Fitting a minibinder to sirohydrochlorin cobaltochelatase

A methionine, flexible and hydrophobic, sits on a helix of our target, sirohydrochlorin cobaltochelatase from Enterobacteriaceae. Nearby are positively charged side chains and loops bearing aromatic and polar residues. What should a 74-residue minibinder offer such a surface?

Target sequence: MKKALLVVSFGTSYHDTCEKNIVACERDLAASCPDRDLFRAFTSGMIIRKLRQRDGIDIDTPFQALQKLAAQGYQDVAIQSLHIINGDEYEKIVREVQTLRPLFTRLTLACRC

Starting binder: SPTFSKKELLAFLKKHFGSEKEQVKFFKKFLKENYLVPEDEDLDADDIKDYLDDDADRAVFSSYVNKYLAKLNS

Predicted structure:
Amino acid sequence: MKKALLVVSFGTSYHDTCEKNIVACERDLAASCPDRDLFRAFTSGMIIRKLRQRDGIDIDTPFQALQKLAAQGYQDVAIQSLHIINGDEYEKIVREVQTLRPLFTRLTLACRC
Amino acid sequence: SPTFSKKELLAFLKKHFGSEKEQVKFFKKFLKENYLVPEDEDLDADDIKDYLDDDADRAVFSSYVNKYLAKLNS
Repeated sequence: MKKALLVVSFGTSYHDTCEKNIVACERDLAASCPDRDLFRAFTSGMIIRKLRQRDGIDIDTPFQALQKLAAQGYQDVAIQSLHIINGDEYEKIVREVQTLRPLFTRLTLACRC
Repeated sequence: SPTFSKKELLAFLKKHFGSEKEQVKFFKKFLKENYLVPEDEDLDADDIKDYLDDDADRAVFSSYVNKYLAKLNS
């Protein structure tokens, strides 16, 4: 059975510094969830656009990543945030999860607090 | 405390931080305090405008601006 772990952060446009930090956190989370395939999303449209325009790199938003995971047949997705989610950002993610929940057998959200 | 429009937030930045360099400096402090991003993130004034296109992002920055304004009155 295919299960996913979607690791969410604001994102960064610096490959070296933030890749090391994000990769370290992703590695630790993946180690605690060995039955899950690891995926990444950034919440900041600003960072996503900068990466695309400057470097030609595509990174998904959480909404886009979840849609792709459903299309790839993932039915059990755990979402883990790497940062403190402000109340308005949290409300947006919760609404997106509620909207997309019918596509999954299980969809859970965990925030780093 | 109100949620501000994009126009109002850009006007706030110009009023309180005249140069684009100072506006970006304030914005980077906001990002670090709310999202744990690197202080040296490669941002300019156009990135602020891009960030403020999203309703949820405007609400987050509005909360930060309200806290800043409250400190000026204390």

All structures and binding effects here are computed estimates, untested by experiment. Each trial mutates the reference, meaning the best binder so far.

Problem 1. Claim: the V60H variant and the starting binder bind the target about equally. True or false?

Solution. False; the variant is predicted to bind worse. Val60, in the binder's fourth helix, rests against target Asn86. With the larger, more polar histidine, the binder cannot be placed reliably, so there are no new contacts to interpret. We keep the starting design.

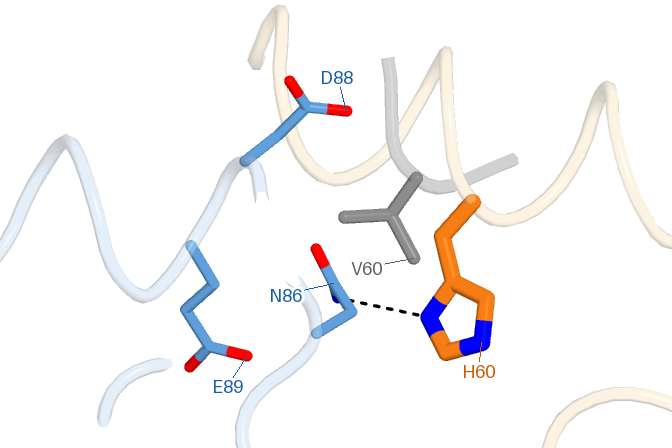
V60H near target Asn86, Asp88 and Glu89, with the old side chain gray, the new one orange and target residues blue. The close-ups each come from a single predicted structure, whose polar contacts are dashed; a bond that most other predictions lack is treated as absent in the text.

Problem 2. Is binding lower or higher after L36G and Y51F?

Solution. Higher, by prediction, and both mutations enter the reference. In the binder's loop, Gly36 gives up leucine's contact with target His83. In its third helix, Phe51 still meets target Phe10 and Met46. Contacts with target Ile47, Asp88 and Lys92 drop away elsewhere. Shedding a hydroxyl may suit the ring's nonpolar neighbours, or glycine may relax the loop; we cannot separate the two.

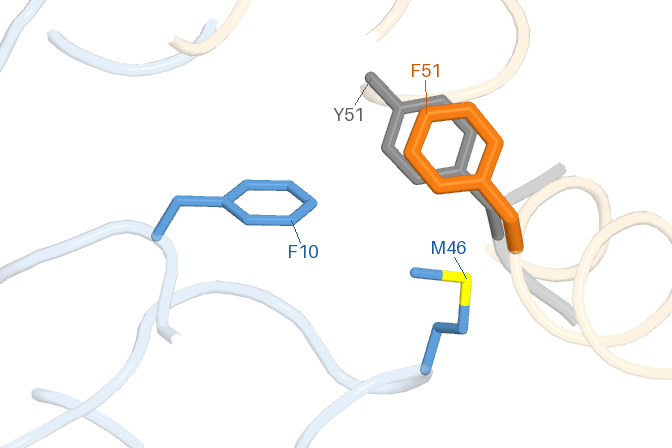
Y51F beside target Phe10 and Met46.

Problem 3. Is binding lost with F27G, L43I and V60I?

Solution. Yes, predicted binding declines sharply, and the reference stands. Binder Phe27, in the second helix, and Leu43, in the loop, normally lie against target Met46, while binder Val60 meets target Asn86 and Asp88. The variant has no dependable placement. Poorer cover for the methionine is plausible, but no single mutation can be blamed.

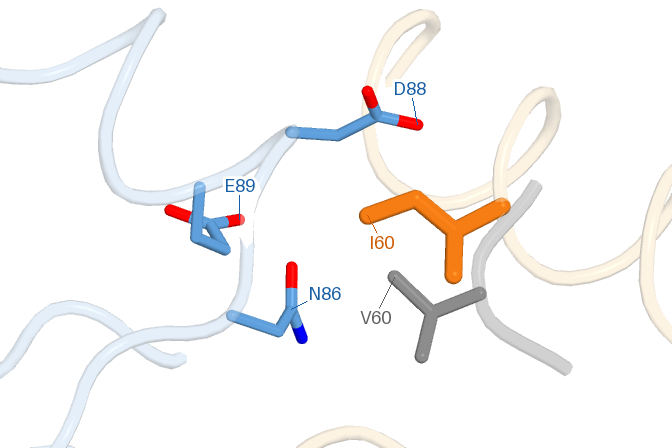
V60I near target Asn86, Asp88 and Glu89.

Problem 4. Would you expect Y35F, V37A and E41Q to destabilise the complex?

Solution. No, the modelled complex is stabilised, and all three carry forward. Phe35, in the binder's second helix, keeps target Phe10 and Glu89 and adds Asn86. In the binder's loop, Ala37 still touches target Phe10, while Gln41 retains hydrogen bonds to target Ser13 and trades one to Thr12 for one to the Gly11 backbone.

Glutamine can donate hydrogen bonds as well as accept them, which may suit this target loop, though the credit belongs to the trio. The gain comes despite losses elsewhere, including binder Asp54's salt bridge to target Lys92.

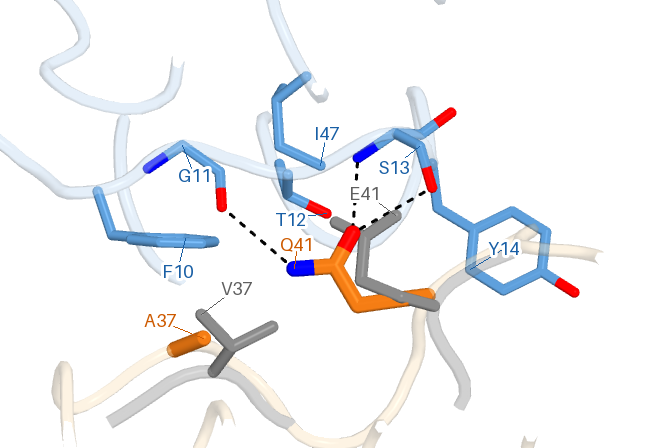
E41Q and V37A beside the target loop from Phe10 to Tyr14.

Problem 5. Do D40L, Q41V and L43Y hurt binding?

Solution. Yes, they hurt predicted binding badly, and none is kept. In the reference loop, Asp40 hydrogen-bonds to target Thr17, Gln41 to target Gly11 and Ser13, and Leu43 touches target Met46 and Lys50. The variant finds no convincing position. Leucine and valine side chains cannot form those bonds, and tyrosine may crowd its neighbours.

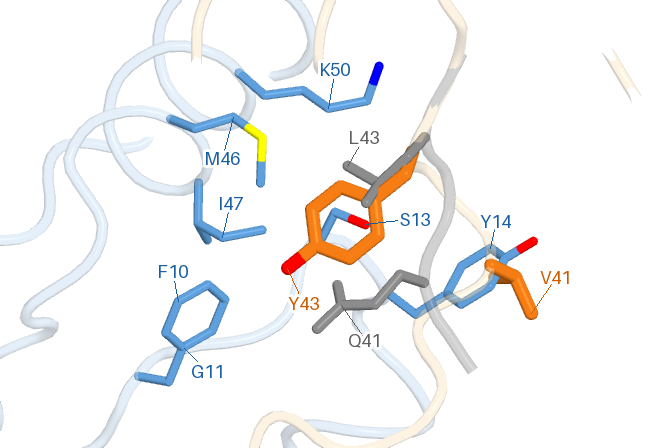
Q41V and L43Y, overlaid on the earlier design's pose, near target Gly11, Ser13, Met46 and Lys50.

Problem 6. Claim: the D50W variant and the reference bind about equally. True or false?

Solution. False; the variant is predicted to bind worse and is dropped. Asp50, in the binder's third helix, forms a salt bridge with target Arg49. Tryptophan instead spreads over target Gly45, Met46 and Arg49. Even with new salt bridges elsewhere, broader contact apparently fails to repay the original charge pair.

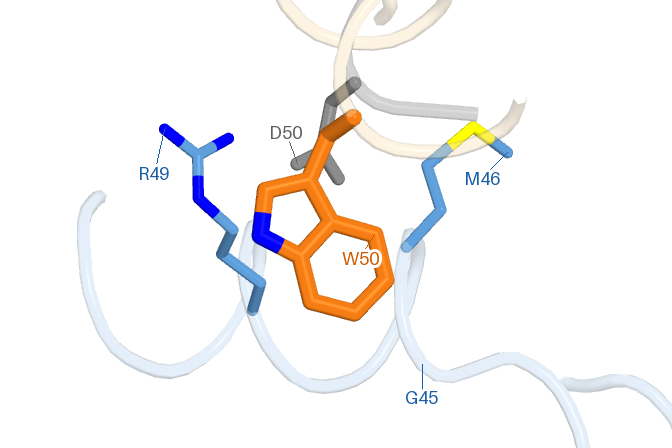
D50W with target Gly45, Met46 and Arg49.

Problem 7. Is binding lower or higher after F27M and D47G?

Solution. Much lower in the prediction, so the reference stays. Its Phe27 and Asp47 both touch target Met46, and the aspartate pairs with target Lys50. No trustworthy arrangement emerges for the variant. Glycine removes that charge and may loosen the binder's third helix, but the missing aromatic ring could matter too.

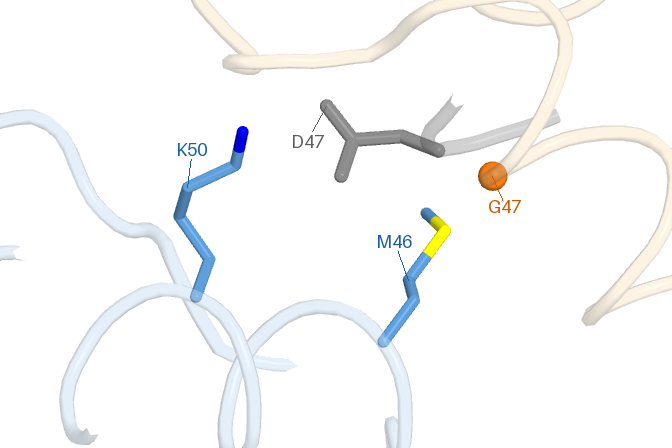
D47G beside target Met46 and Lys50.

Problem 8. Is binding lost with V60H on the present reference?

Solution. No, predicted binding is gained, and His60 joins the reference. Where valine only grazes target Asn86, histidine hydrogen-bonds to it and leans on target Asp88. This mutation fares worse in the starting design, so the intervening changes presumably let its polar ring reach these partners.

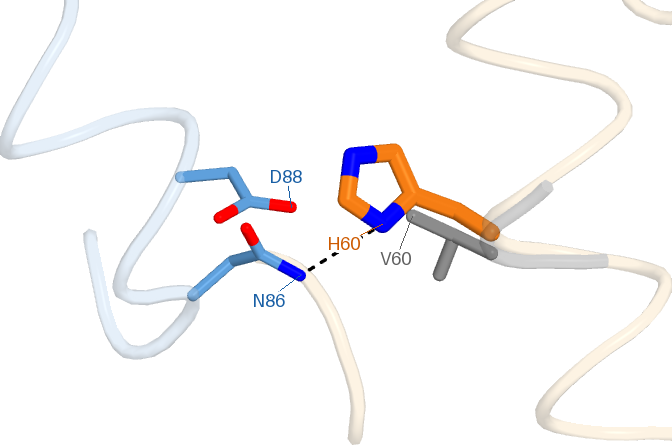
V60H beside target Asn86 and Asp88.

Problem 9. Would you expect L43T and H60V to destabilise the complex?

Solution. Yes, the modelled complex is greatly destabilised, and we keep neither. The variant cannot be positioned with confidence. Valine cannot make histidine's hydrogen bond to target Asn86, and the small, polar threonine probably covers target Met46 less well than leucine.

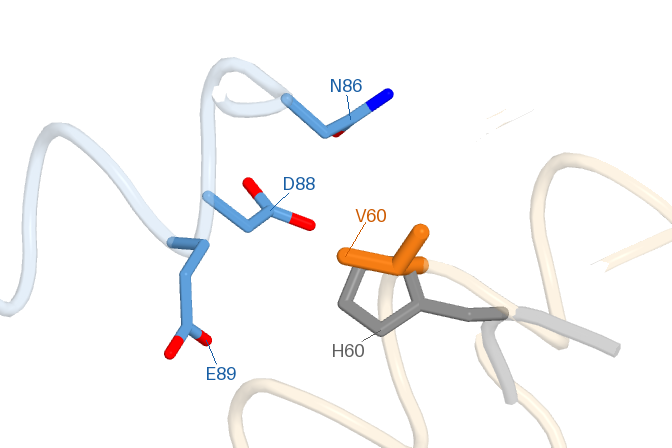
H60V near target Asn86, Asp88 and Glu89.

Problem 10. Does D50W hurt binding with the binder's His60 in place?

Solution. Yes, it hurts predicted binding again, and the reference holds. Tryptophan once more swaps the salt bridge for contact with target Gly45, Met46 and Arg49. Binder His60 gains a hydrogen bond to target Asp88, but binder Gln41 loses one that the present reference makes to target Thr12.

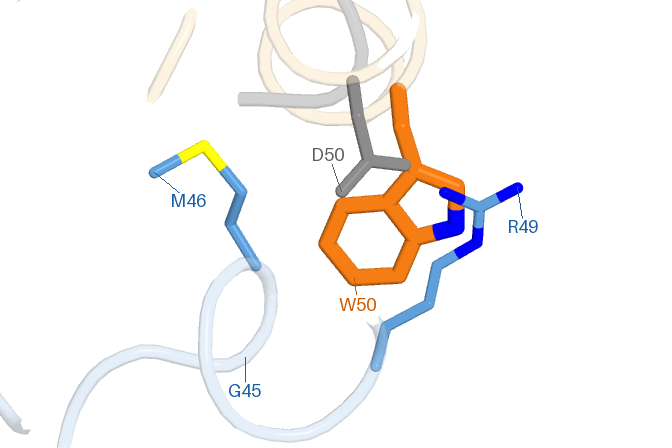
D50W alongside target Gly45, Met46 and Arg49.

Problem 11. Claim: the variant with F27L and D50L binds about as well as the reference. True or false?

Solution. False; it is predicted to bind far worse and is set aside. Binder Leu27 fails to hold phenylalanine's contact with target Met46. Binder Leu50 touches target Arg49 and Lys50, with a backbone hydrogen bond to the arginine, but cannot form a salt bridge. Either loss could contribute.

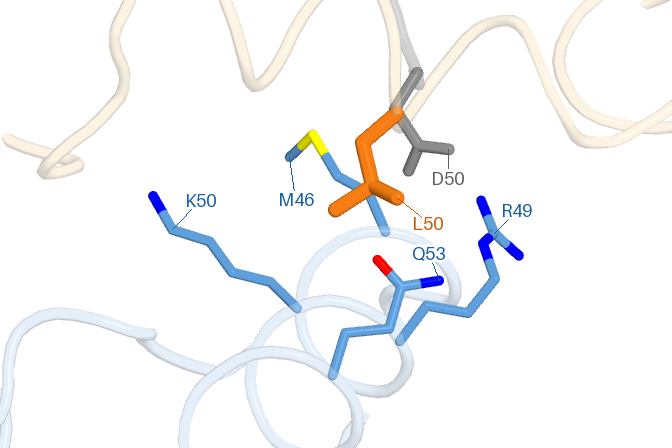
D50L near target Met46, Arg49, Lys50 and Gln53.

Problem 12. Is binding lower or higher after P38L?

Solution. Lower, as computed, so proline stays. Pro38, in the binder's loop, only brushes target Gly11 and Asn21, whereas leucine settles against target Thr17 and Asn21. The contacts do not explain the decline; perhaps proline's rigidity helps shape the loop.

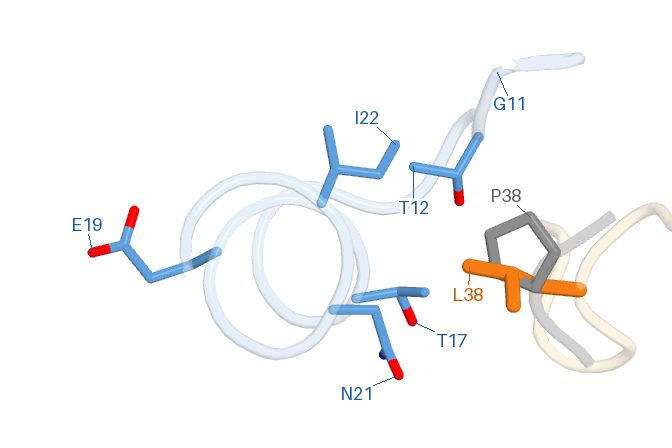
P38L near target Gly11, Thr17 and Asn21.

Problem 13. Is binding lost with F35D?

Solution. Yes, predicted binding declines steeply, and phenylalanine is retained. Its ring contacts target Phe10, Asn86 and Glu89. Aspartate still touches the first and hydrogen-bonds to the second, but probably suffers from offering less nonpolar surface and bringing negative charge near the glutamate.

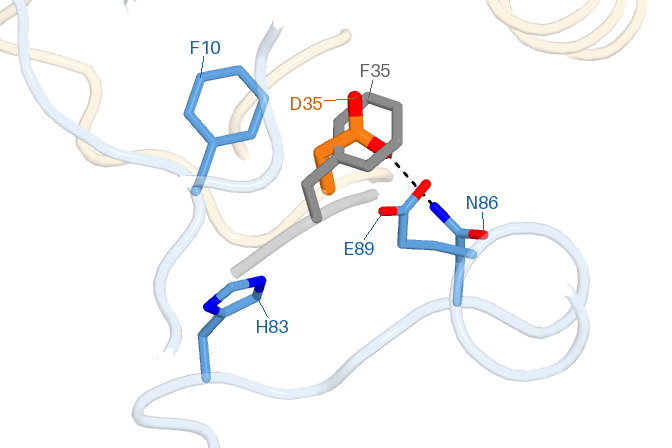
F35D among target Phe10, His83, Asn86 and Glu89.

Problem 14. Would you expect P38L, D50W and A56M to destabilise the complex?

Solution. No, predicted stability stays about the same, and the reference is unchanged. Binder Leu38 and Trp50 repeat their earlier contacts. Met56, in the binder's fourth helix, skims target Asp88, where alanine has no steady partner. Two of these mutations are unfavorable alone, so something seems to compensate, possibly the salt bridges that binder Asp46 and Asp47 now form with target Arg49, or binder Leu31's new contact with target Met46.

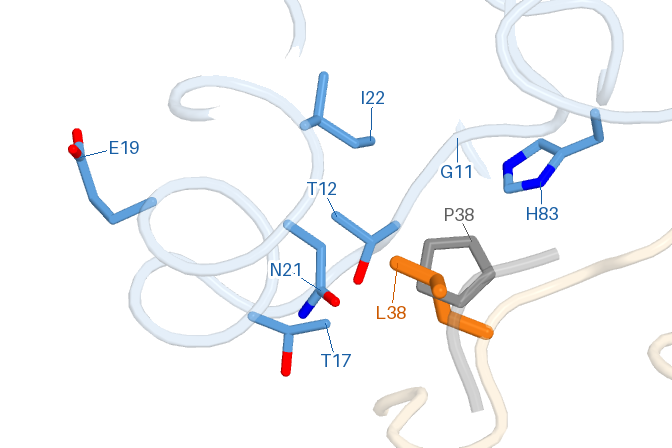
P38L with target Gly11, Thr17, Asn21 and His83.

Problem 15. Does L43I alone hurt binding?

Solution. Yes, it severely hurts predicted binding, and we keep leucine. Both isomers touch target Met46, so the contacts offer no explanation. Isoleucine branches closer to the backbone, which may fit this binder loop poorly.

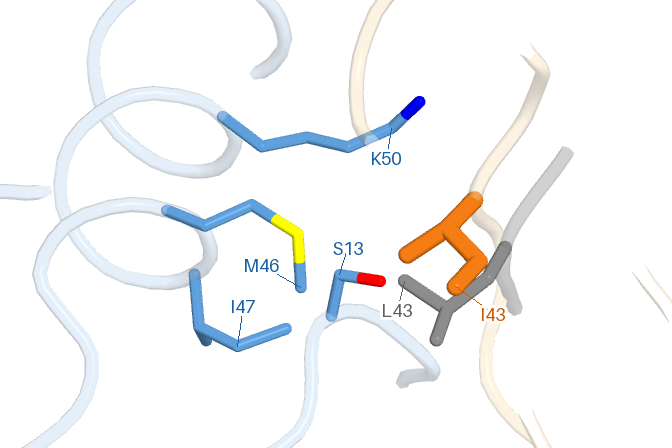
L43I near target Ser13, Met46, Ile47 and Lys50.

Problem 16. Claim: the variant with F27I, F35L and G36P binds about as well as the reference. True or false?

Solution. False; it is predicted to bind far worse and is discarded. Binder Ile27 loses target Met46, and binder Leu35 retains only target Phe10. Binder Pro36 meets target Leu82, replacing glycine's faint contacts with His83 and Ile85. The whole binder shifts, and its Gln41 lets go of the target's Gly11 backbone. Two lost rings and a stiffer loop may all contribute.

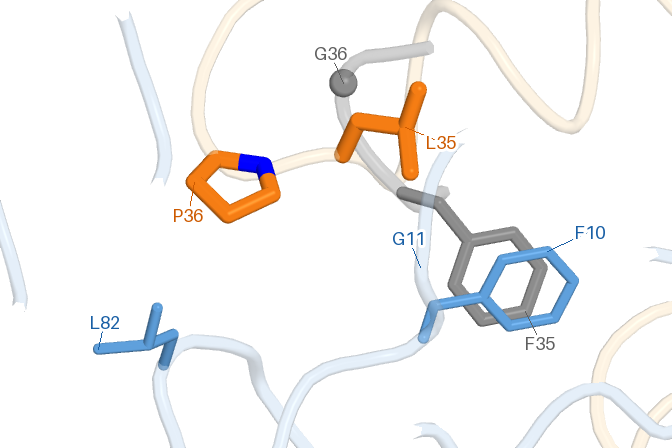
F35L and G36P near target Phe10, Gly11 and Leu82, with the old binder overlaid on the new pose.

Problem 17. Is binding lower or higher after E33S and N34T?

Solution. Neither; predicted binding is essentially the same, and the reference remains. Before and after, these positions in the binder's second helix only graze target Ile85, with position 34 also brushing target Asn86. Such marginal contacts probably count for little.

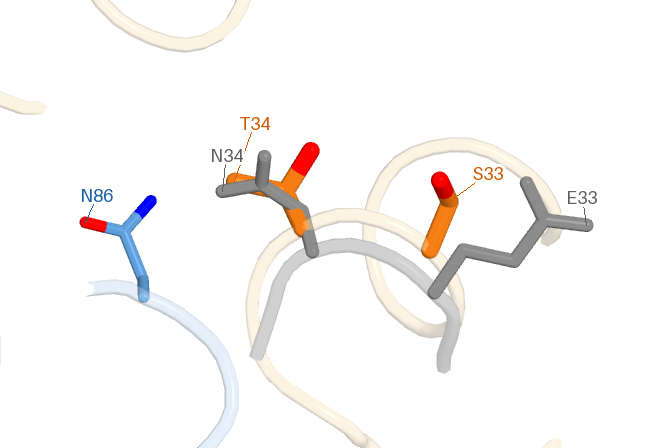
N34T and E33S near target Asn86.

The best design overall comes from trial 8. It carries Y35F, L36G, V37A, E41Q, Y51F and V60H, and is predicted to bind far better than the start, with a confidently modelled interface.

Final binder: SPTFSKKELLAFLKKHFGSEKEQVKFFKKFLKENFGAPEDQDLDADDIKDFLDDDADRAHFSSYVNKYLAKLNS

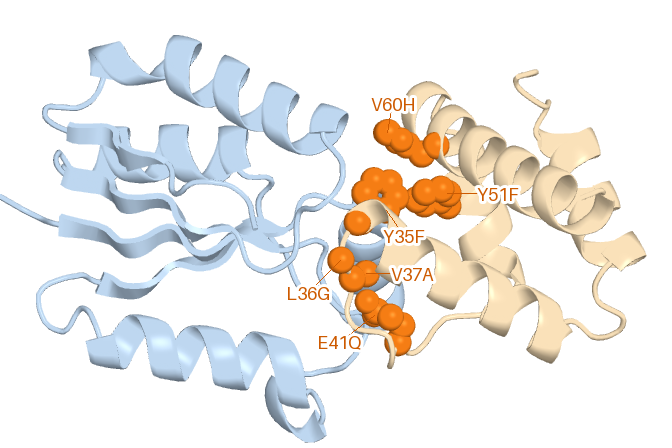
The final complex, with the target pale blue, the binder pale orange and side chains that differ from the start as orange spheres.

So what does this target want? The predictions favor hydrophobic cover for target Met46 from binder Phe27, Leu43 and Phe51, and for target Phe10 from binder Leu31, Phe35 and Ala37. Around these they favor matched polar partners: the binder's Gln41 amide for target Gly11 to Ser13, its His60 for target Asn86 once the earlier mutations are present, and its Asp42, Asp47 and Asp50 for target Arg54, Lys50 and Arg49, respectively.

Among single binder mutations, they weigh most heavily against isoleucine at 43 and aspartate at 35, and also disfavor tryptophan at 50 or leucine at 38 alone. Every replacement of binder Phe27 fares much worse, though always alongside other mutations. On this surface, the predictions favor matching shape and charge over simply adding contacts.